# Mutating a nanobody against an ABM domain-containing protein

The target is an ABM domain-containing protein, and the sequence used here may be one domain of it. The nanobody is modeled against a largely helical site bordered by strands.

Target sequence: MTLLLVAVVEMVAGHEEAGRRYEDDVLTLLGRHGGVLERRMRDTTGGAEVQVIRFDERSGLDSFLADPRRAALRAEVGEAAPATRVLEVRDV

Starting nanobody: QLQLVESGGGLVQAGGSMRLSCAASGSLDNIVDGWHRQAPGKQRELVAAISDVGTVYDDSVKGRFTISRDNTKNTVYLQMNSLKVEDTAVYYCARIKVSFPDRMYWGQGTQVTVSS

Predicted starting complex, target first:
Amino acid sequence: MTLLLVAVVEMVAGHEEAGRRYEDDVLTLLGRHGGVLERRMRDTTGGAEVQVIRFDERSGLDSFLADPRRAALRAEVGEAAPATRVLEVRDV
Amino acid sequence: QLQLVESGGGLVQAGGSMRLSCAASGSLDNIVDGWHRQAPGKQRELVAAISDVGTVYDDSVKGRFTISRDNTKNTVYLQMNSLKVEDTAVYYCARIKVSFPDRMYWGQGTQVTVSS
């Protein structure tokens, strides 16, 4: 059974470009872990994103989160890192 | 209450070797460990990171530095070979506890000075 996620990503005020670059880079890692970015939407003000992500298995999400490449990007962006909430979802 | 304590720094001649250690406390579940460095007047930069998934290295240290982890001692190492003057920096151990949001923990740092 696949895992479907909705990530709500809120940029840090004044650091929106850095936050977007961080997300661009992090999302490129999904394929290494059986993940696919199905949709990426930005709110009309540019301060937030909604990402729909599918993994083949939960183990893919776990390995993506523990990827040292993601950790490197997280450390590089530092205090400009966006705040992220993740919902595990299904169709109703 | 996660704690990170670095050791092993000091003065070394260019071309020499040195090993840094980072003793950590706390769970090994859902973590990524790393070494970062900050040279005078520069921003802190990643040197290397390790997790159960693999390793990553900054291009400037590939082939010279090796990150490793001993889970039985909850300790992360950085083996630094063929040291250059430009490797001079304060080296910081870091641990990310993977969550939403990620929790970053930093050691207090250890000075590495490479003399010509």

All structures and effects on binding here are computed predictions, not measurements. Residues are numbered sequentially along each chain, rather than by an antibody scheme. Each trial mutates the nanobody and is compared with the best design so far, and only improvements are carried forward.

## Trial 1: G54->K

G54, in the nanobody's CDR2 loop, only grazes target P68. When G54->K is modeled, the complex is greatly destabilized. The variant has no reliable placement on the target. The loop may need glycine's small size or backbone freedom, and G54 stays.

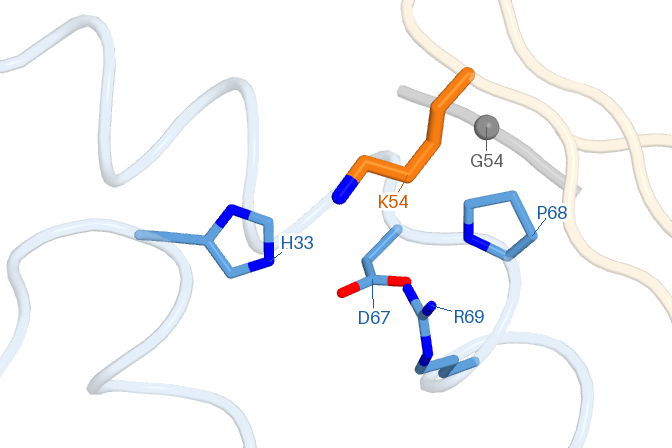
G54->K, with the old residue in gray, the new one in orange, and target H33, D67, P68 and R69 in blue. In every panel, a dashed line is a polar contact in that particular model; the text counts only contacts that most of the models share.

## Trial 2: V32->Y

V32 in CDR1 rests against target A66, P68 and A71. Predicted affinity after V32->Y is reduced. Tyrosine keeps only the contact with A71, suggesting that compact valine fits these small nonpolar residues better than a long ring does.

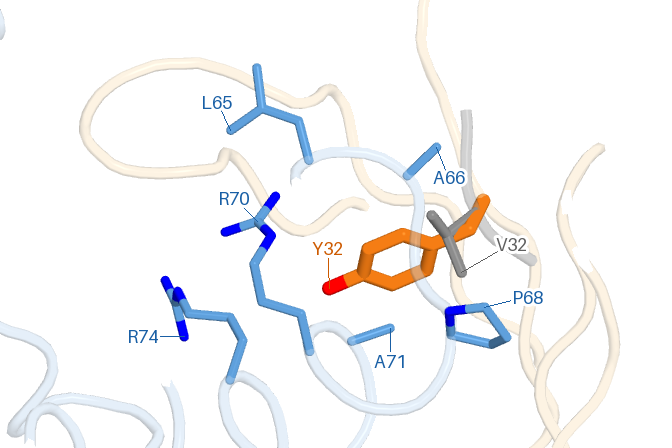
V32->Y with target A66, P68, A71 and their neighbors.

## Trial 3: S51->E

Consider S51->E, which replaces a CDR2 serine that hydrogen-bonds to the backbone of target A66. It is predicted to hurt binding severely. No dependable pose emerges, perhaps because glutamate is too long and cannot donate a hydrogen bond as a hydroxyl can.

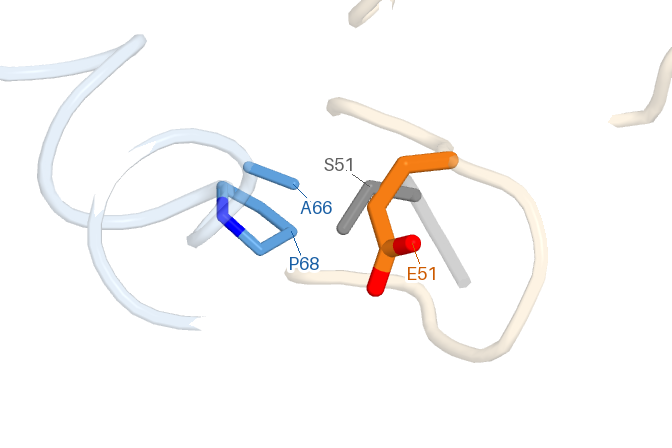
S51->E with target A66 and P68.

## Trial 4: S51->M

Here S51->M is examined, putting an uncharged side chain in place of the serine bonded to target A66. Modeled binding is greatly diminished. The nanobody again cannot be placed with confidence, so charge alone is unlikely to explain the glutamate result.

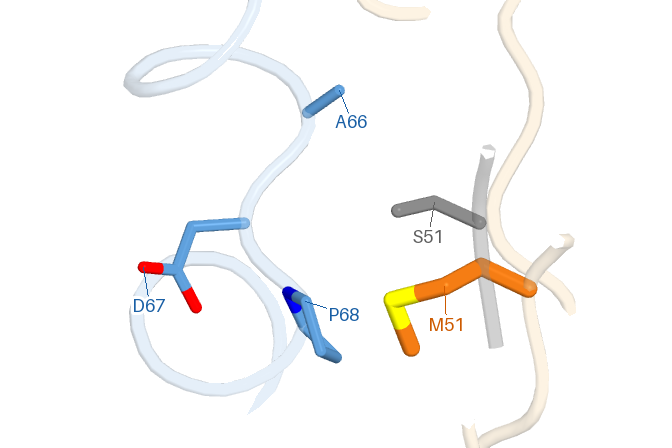
S51->M with target A66, D67 and P68.

## Trial 5: F100->V

F100 in CDR3 lies against target L65 and V86. F100->V is evaluated for its effect on binding, and the prediction is unfavorable. Valine merely brushes target T84. Although hydrophobic, it is probably too short to reach the nonpolar patch that the ring covers.

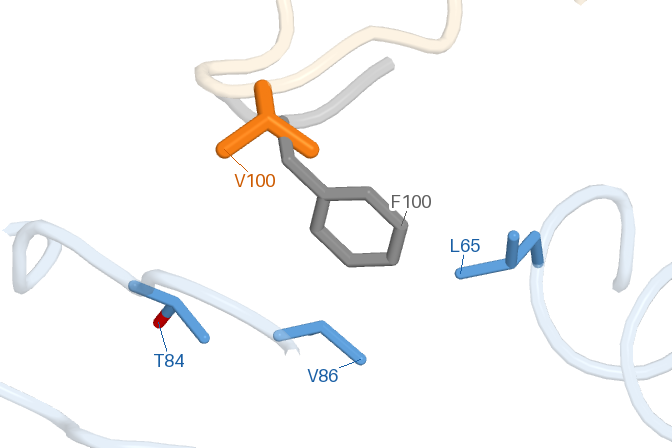
F100->V with target L65, T84 and V86.

## Trial 6: N30->K

N30 in CDR1 has no lasting contact with the target. When N30->K is modeled, the stability of the complex is essentially unaffected. Lysine finds no steady partner either, as expected outside the interface, and N30 stays.

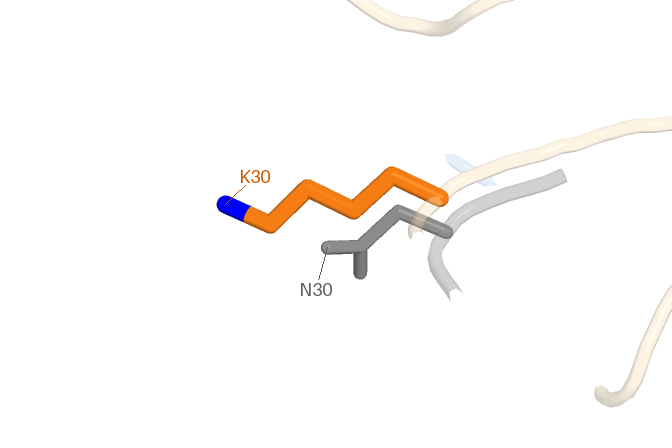
N30->K, with no target residue near enough to be drawn.

## Trial 7: D102->I

D102 in CDR3 forms a salt bridge with target R70. Computed affinity after D102->I is reduced. Isoleucine hardly meets R70 and cannot pair with its charge. Nanobody S51 and V98 gain contact with target A66, but V32, I96 and M104 lose contact with target A71, R74 and A75, respectively. The salt bridge may therefore also help seat the nanobody along the helix.

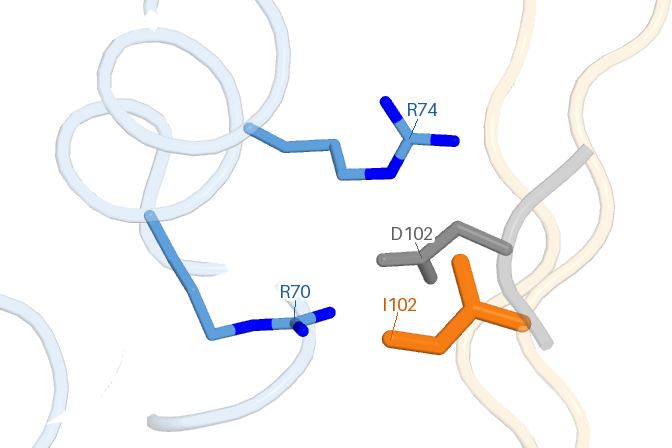
D102->I with target R70 and R74.

## Trial 8: T55->R

Take T55->R, at a CDR2 position that just skims target P68. It is not expected to change binding appreciably. Arginine makes the same glancing contact, probably leaving its charge in solvent, and is not carried forward.

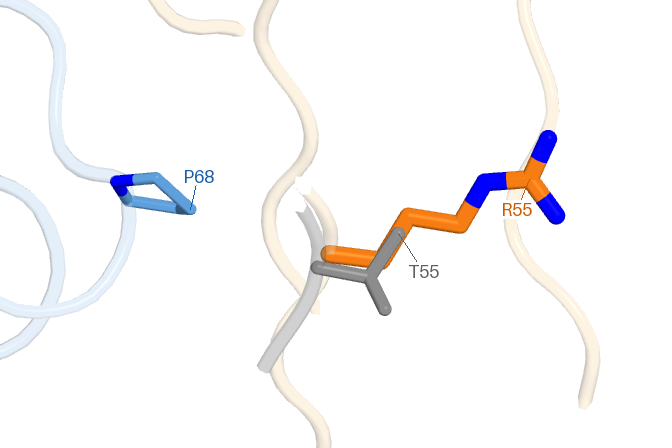
T55->R with target P68.

## Trial 9: V53->Y

Here V53->Y is examined, replacing a CDR2 valine that touches target S63, A66 and D67. Predicted binding is enhanced. Tyrosine lies against target D62, S63 and A66, and its broad ring probably covers more of the helical surface. This variant becomes the best design so far.

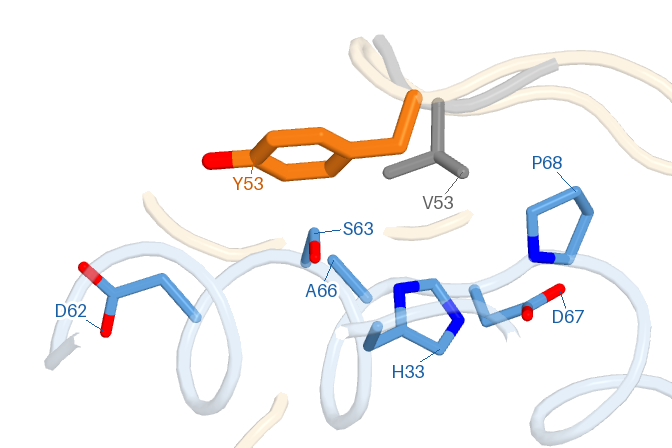
V53->Y with target D62, S63, A66, D67 and their neighbors.

## Trial 10: Y53->S

Nanobody Y53 now spans target D62, S63 and A66. Y53->S is evaluated, and the computed effect on binding is unfavorable. Serine hydrogen-bonds to the backbone of target S63, but this apparently does not repay the loss of the ring's packing.

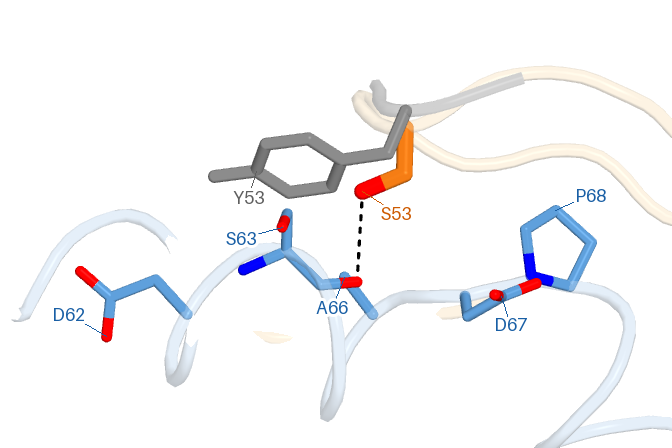
Y53->S with target D62, S63, A66, D67 and P68.

## Trial 11: S51->L

Nanobody S51 offers its hydroxyl to the backbone of target A66. When S51->L is modeled, the complex is strongly destabilized. No trustworthy pose is found. Leucine's branched side chain cannot form the hydrogen bond and may crowd the helix.

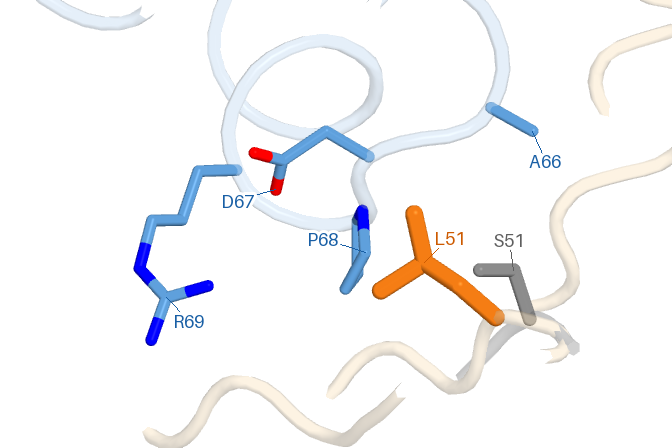
S51->L laid onto the earlier design's pose, with target A66, D67, P68 and R69.

## Trial 12: S51->Y

This mutation exchanges the serine bonded to target A66 for another residue with a hydroxyl. Predicted affinity after S51->Y is sharply reduced. The variant's placement is uncertain, but tyrosine presumably holds its hydroxyl too far out to stand in for serine's.

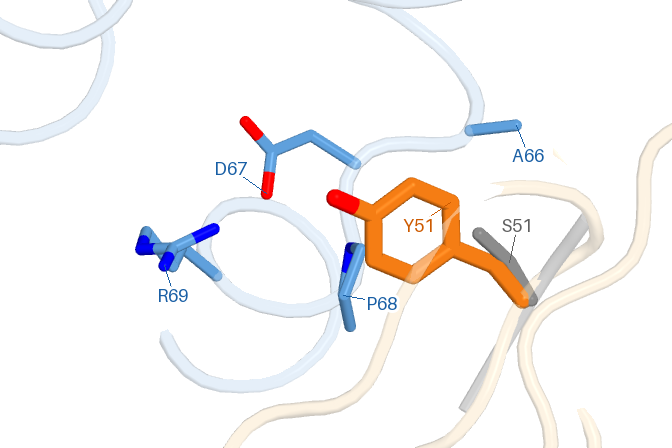
S51->Y laid onto the earlier design's pose, with target A66, D67, P68 and R69.

## Trial 13: V56->F

Consider V56->F, at a CDR2 valine that meets target P68 and R69. It is predicted to leave binding about the same. Phenylalanine touches target P68 and A72, while nanobody V32 loses target P68 and nanobody M104 loses target A75. Gains and losses may cancel, and V56 stays.

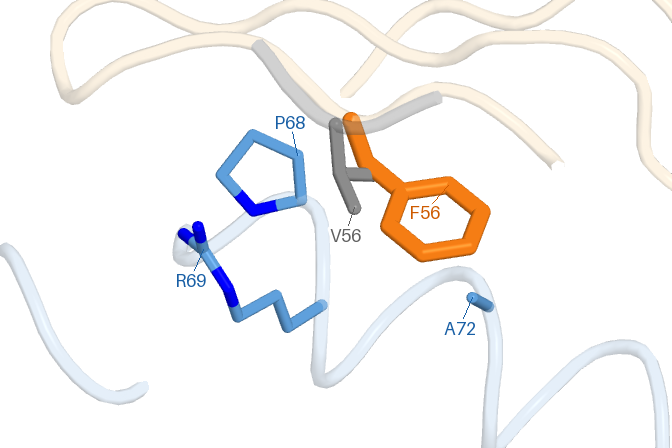
V56->F with target P68, R69 and A72.

## Trial 14: Y53->A

Here Y53->A is examined, putting a methyl group where tyrosine meets target D62, S63 and A66. Modeled binding is diminished. Alanine reaches only A66. With valine, serine and alanine all behind tyrosine, this position seems to reward a large contact surface.

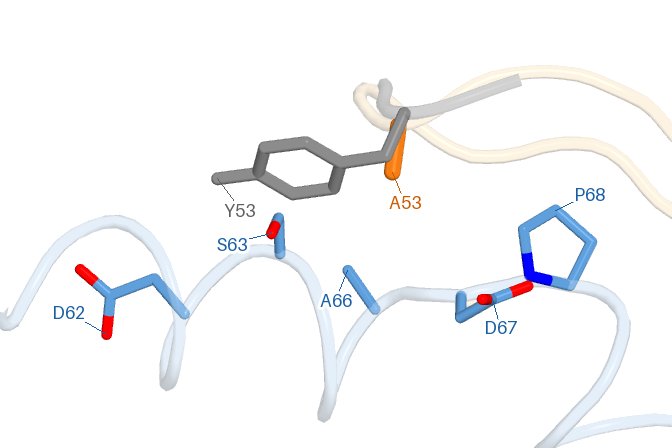
Y53->A with target D62, S63, A66, D67 and P68.

## Trial 15: S51->W

S51->W places an indole ring where the nanobody's serine bonds to the backbone of target A66. Its effect on binding is evaluated, and the prediction is highly unfavorable. No convincing pose results. Every replacement tried is larger than serine, so crowding and loss of the hydrogen bond are both plausible causes and cannot be separated.

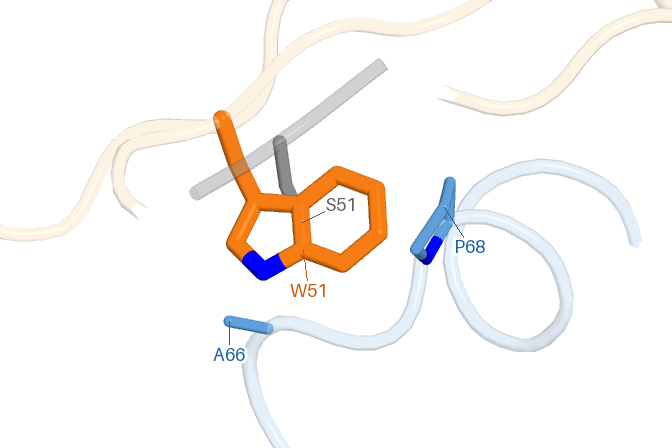
S51->W with target A66 and P68.

## Trial 16: P101->N

P101 in CDR3 makes no persistent contact with the target. When P101->N is modeled, the complex is stabilized. Asparagine rests against target T84 and hydrogen-bonds to its backbone. Its neighbors in the loop also gain contacts: V98 meets target A66, S99 makes a backbone hydrogen bond to target R70, and F100 reaches target L5.

The benefit could come from asparagine's own contacts or from releasing proline's constraint on the backbone. N101 joins Y53 in the best design so far.

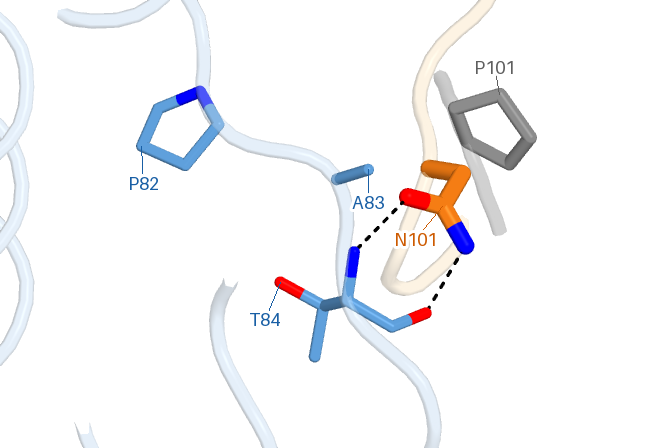
P101->N with target P82, A83 and T84.

## Trial 17: M104->Y

M104 in CDR3 sits against target R74 and A75. Predicted affinity after M104->Y is improved. Tyrosine contacts only R74. Nanobody S51 gains packing against target A66, while V32, I96 and D102 lose packing against target P68, A71 and R74, respectively.

Aromatic rings often pair well with arginine's flat, charged end, which may help here, but the contacts alone do not explain the gain. Y104 is carried forward with Y53 and N101.

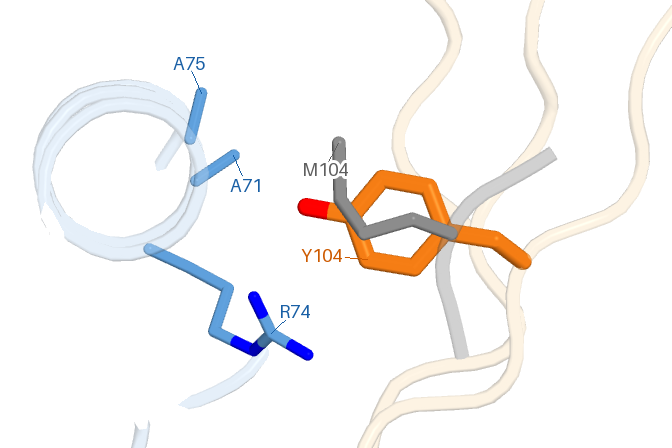
M104->Y with target A71, R74 and A75.

## Trial 18: N101->S

Take N101->S, which replaces the asparagine that touches target T84 and bonds to its backbone. It makes little difference to predicted binding. Serine has no steady target contact, and nanobody S99 loses its bond to target R70, while V32 regains target P68. Both hydrogen bonds thus appear dispensable, although N101 is kept.

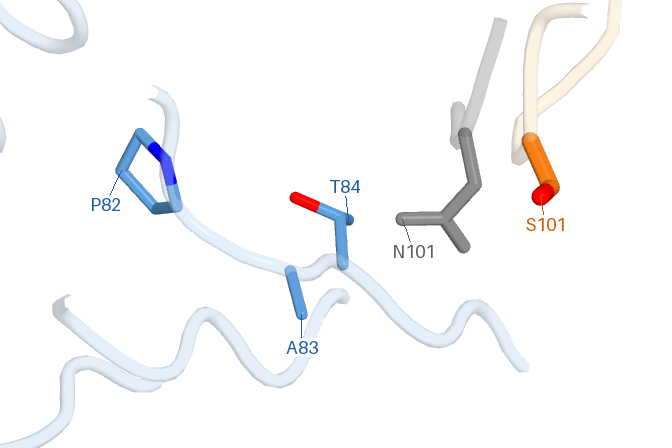
N101->S with target P82, A83 and T84.

## Trial 19: N101->K

Here N101->K is examined, setting a long, charged side chain where asparagine bonds to target T84. Computed binding is essentially unaffected. Lysine only brushes T84. Nanobody V32 regains target P68, but S99 loses its bond to target R70 and F100 loses contact with T84.

Since asparagine, serine and lysine fare alike, the earlier gain at this position probably comes mostly from removing proline. N101 stays.

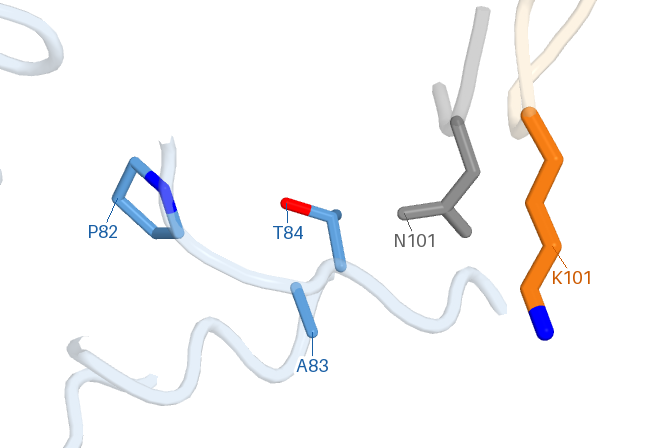
N101->K with target P82, A83 and T84.

## The design with V53->Y, P101->N and M104->Y

The best design overall carries V53->Y, P101->N and M104->Y. Its interface is modeled with confidence, and it is predicted to bind far better than the starting nanobody.

Final sequence: QLQLVESGGGLVQAGGSMRLSCAASGSLDNIVDGWHRQAPGKQRELVAAISDYGTVYDDSVKGRFTISRDNTKNTVYLQMNSLKVEDTAVYYCARIKVSFNDRYYWGQGTQVTVSS

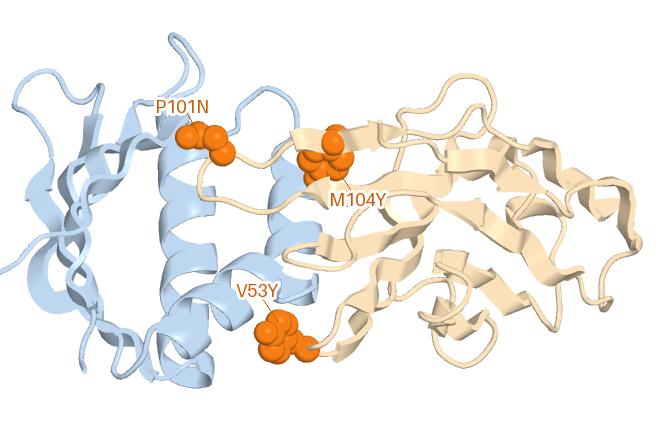
The whole final complex, with the target in pale blue, the nanobody in pale orange, and the side chains changed by V53->Y, P101->N and M104->Y as orange spheres.

## What this target wants from a binder

Around target A66 and P68, the predictions favor small nanobody residues: serine at 51 to hydrogen-bond to the target backbone, glycine at 54, and compact valine at 32. Elsewhere they favor aromatic rings, with Y53 over target S63 and A66, F100 on the hydrophobic patch of target L5, L61, L65 and V86, and Y104 against target R74. They also favor aspartate at 102 to pair with target R70. At 101, asparagine, serine and lysine serve about equally, and the mutations tried at nanobody positions 30, 55 and 56 make little difference.

The predictions weigh most heavily against larger side chains at nanobody position 51 and lysine at 54. They also disfavor tyrosine at 32, small residues at 53 or 100, proline at 101, and a nonpolar replacement for the salt-bridging aspartate at 102.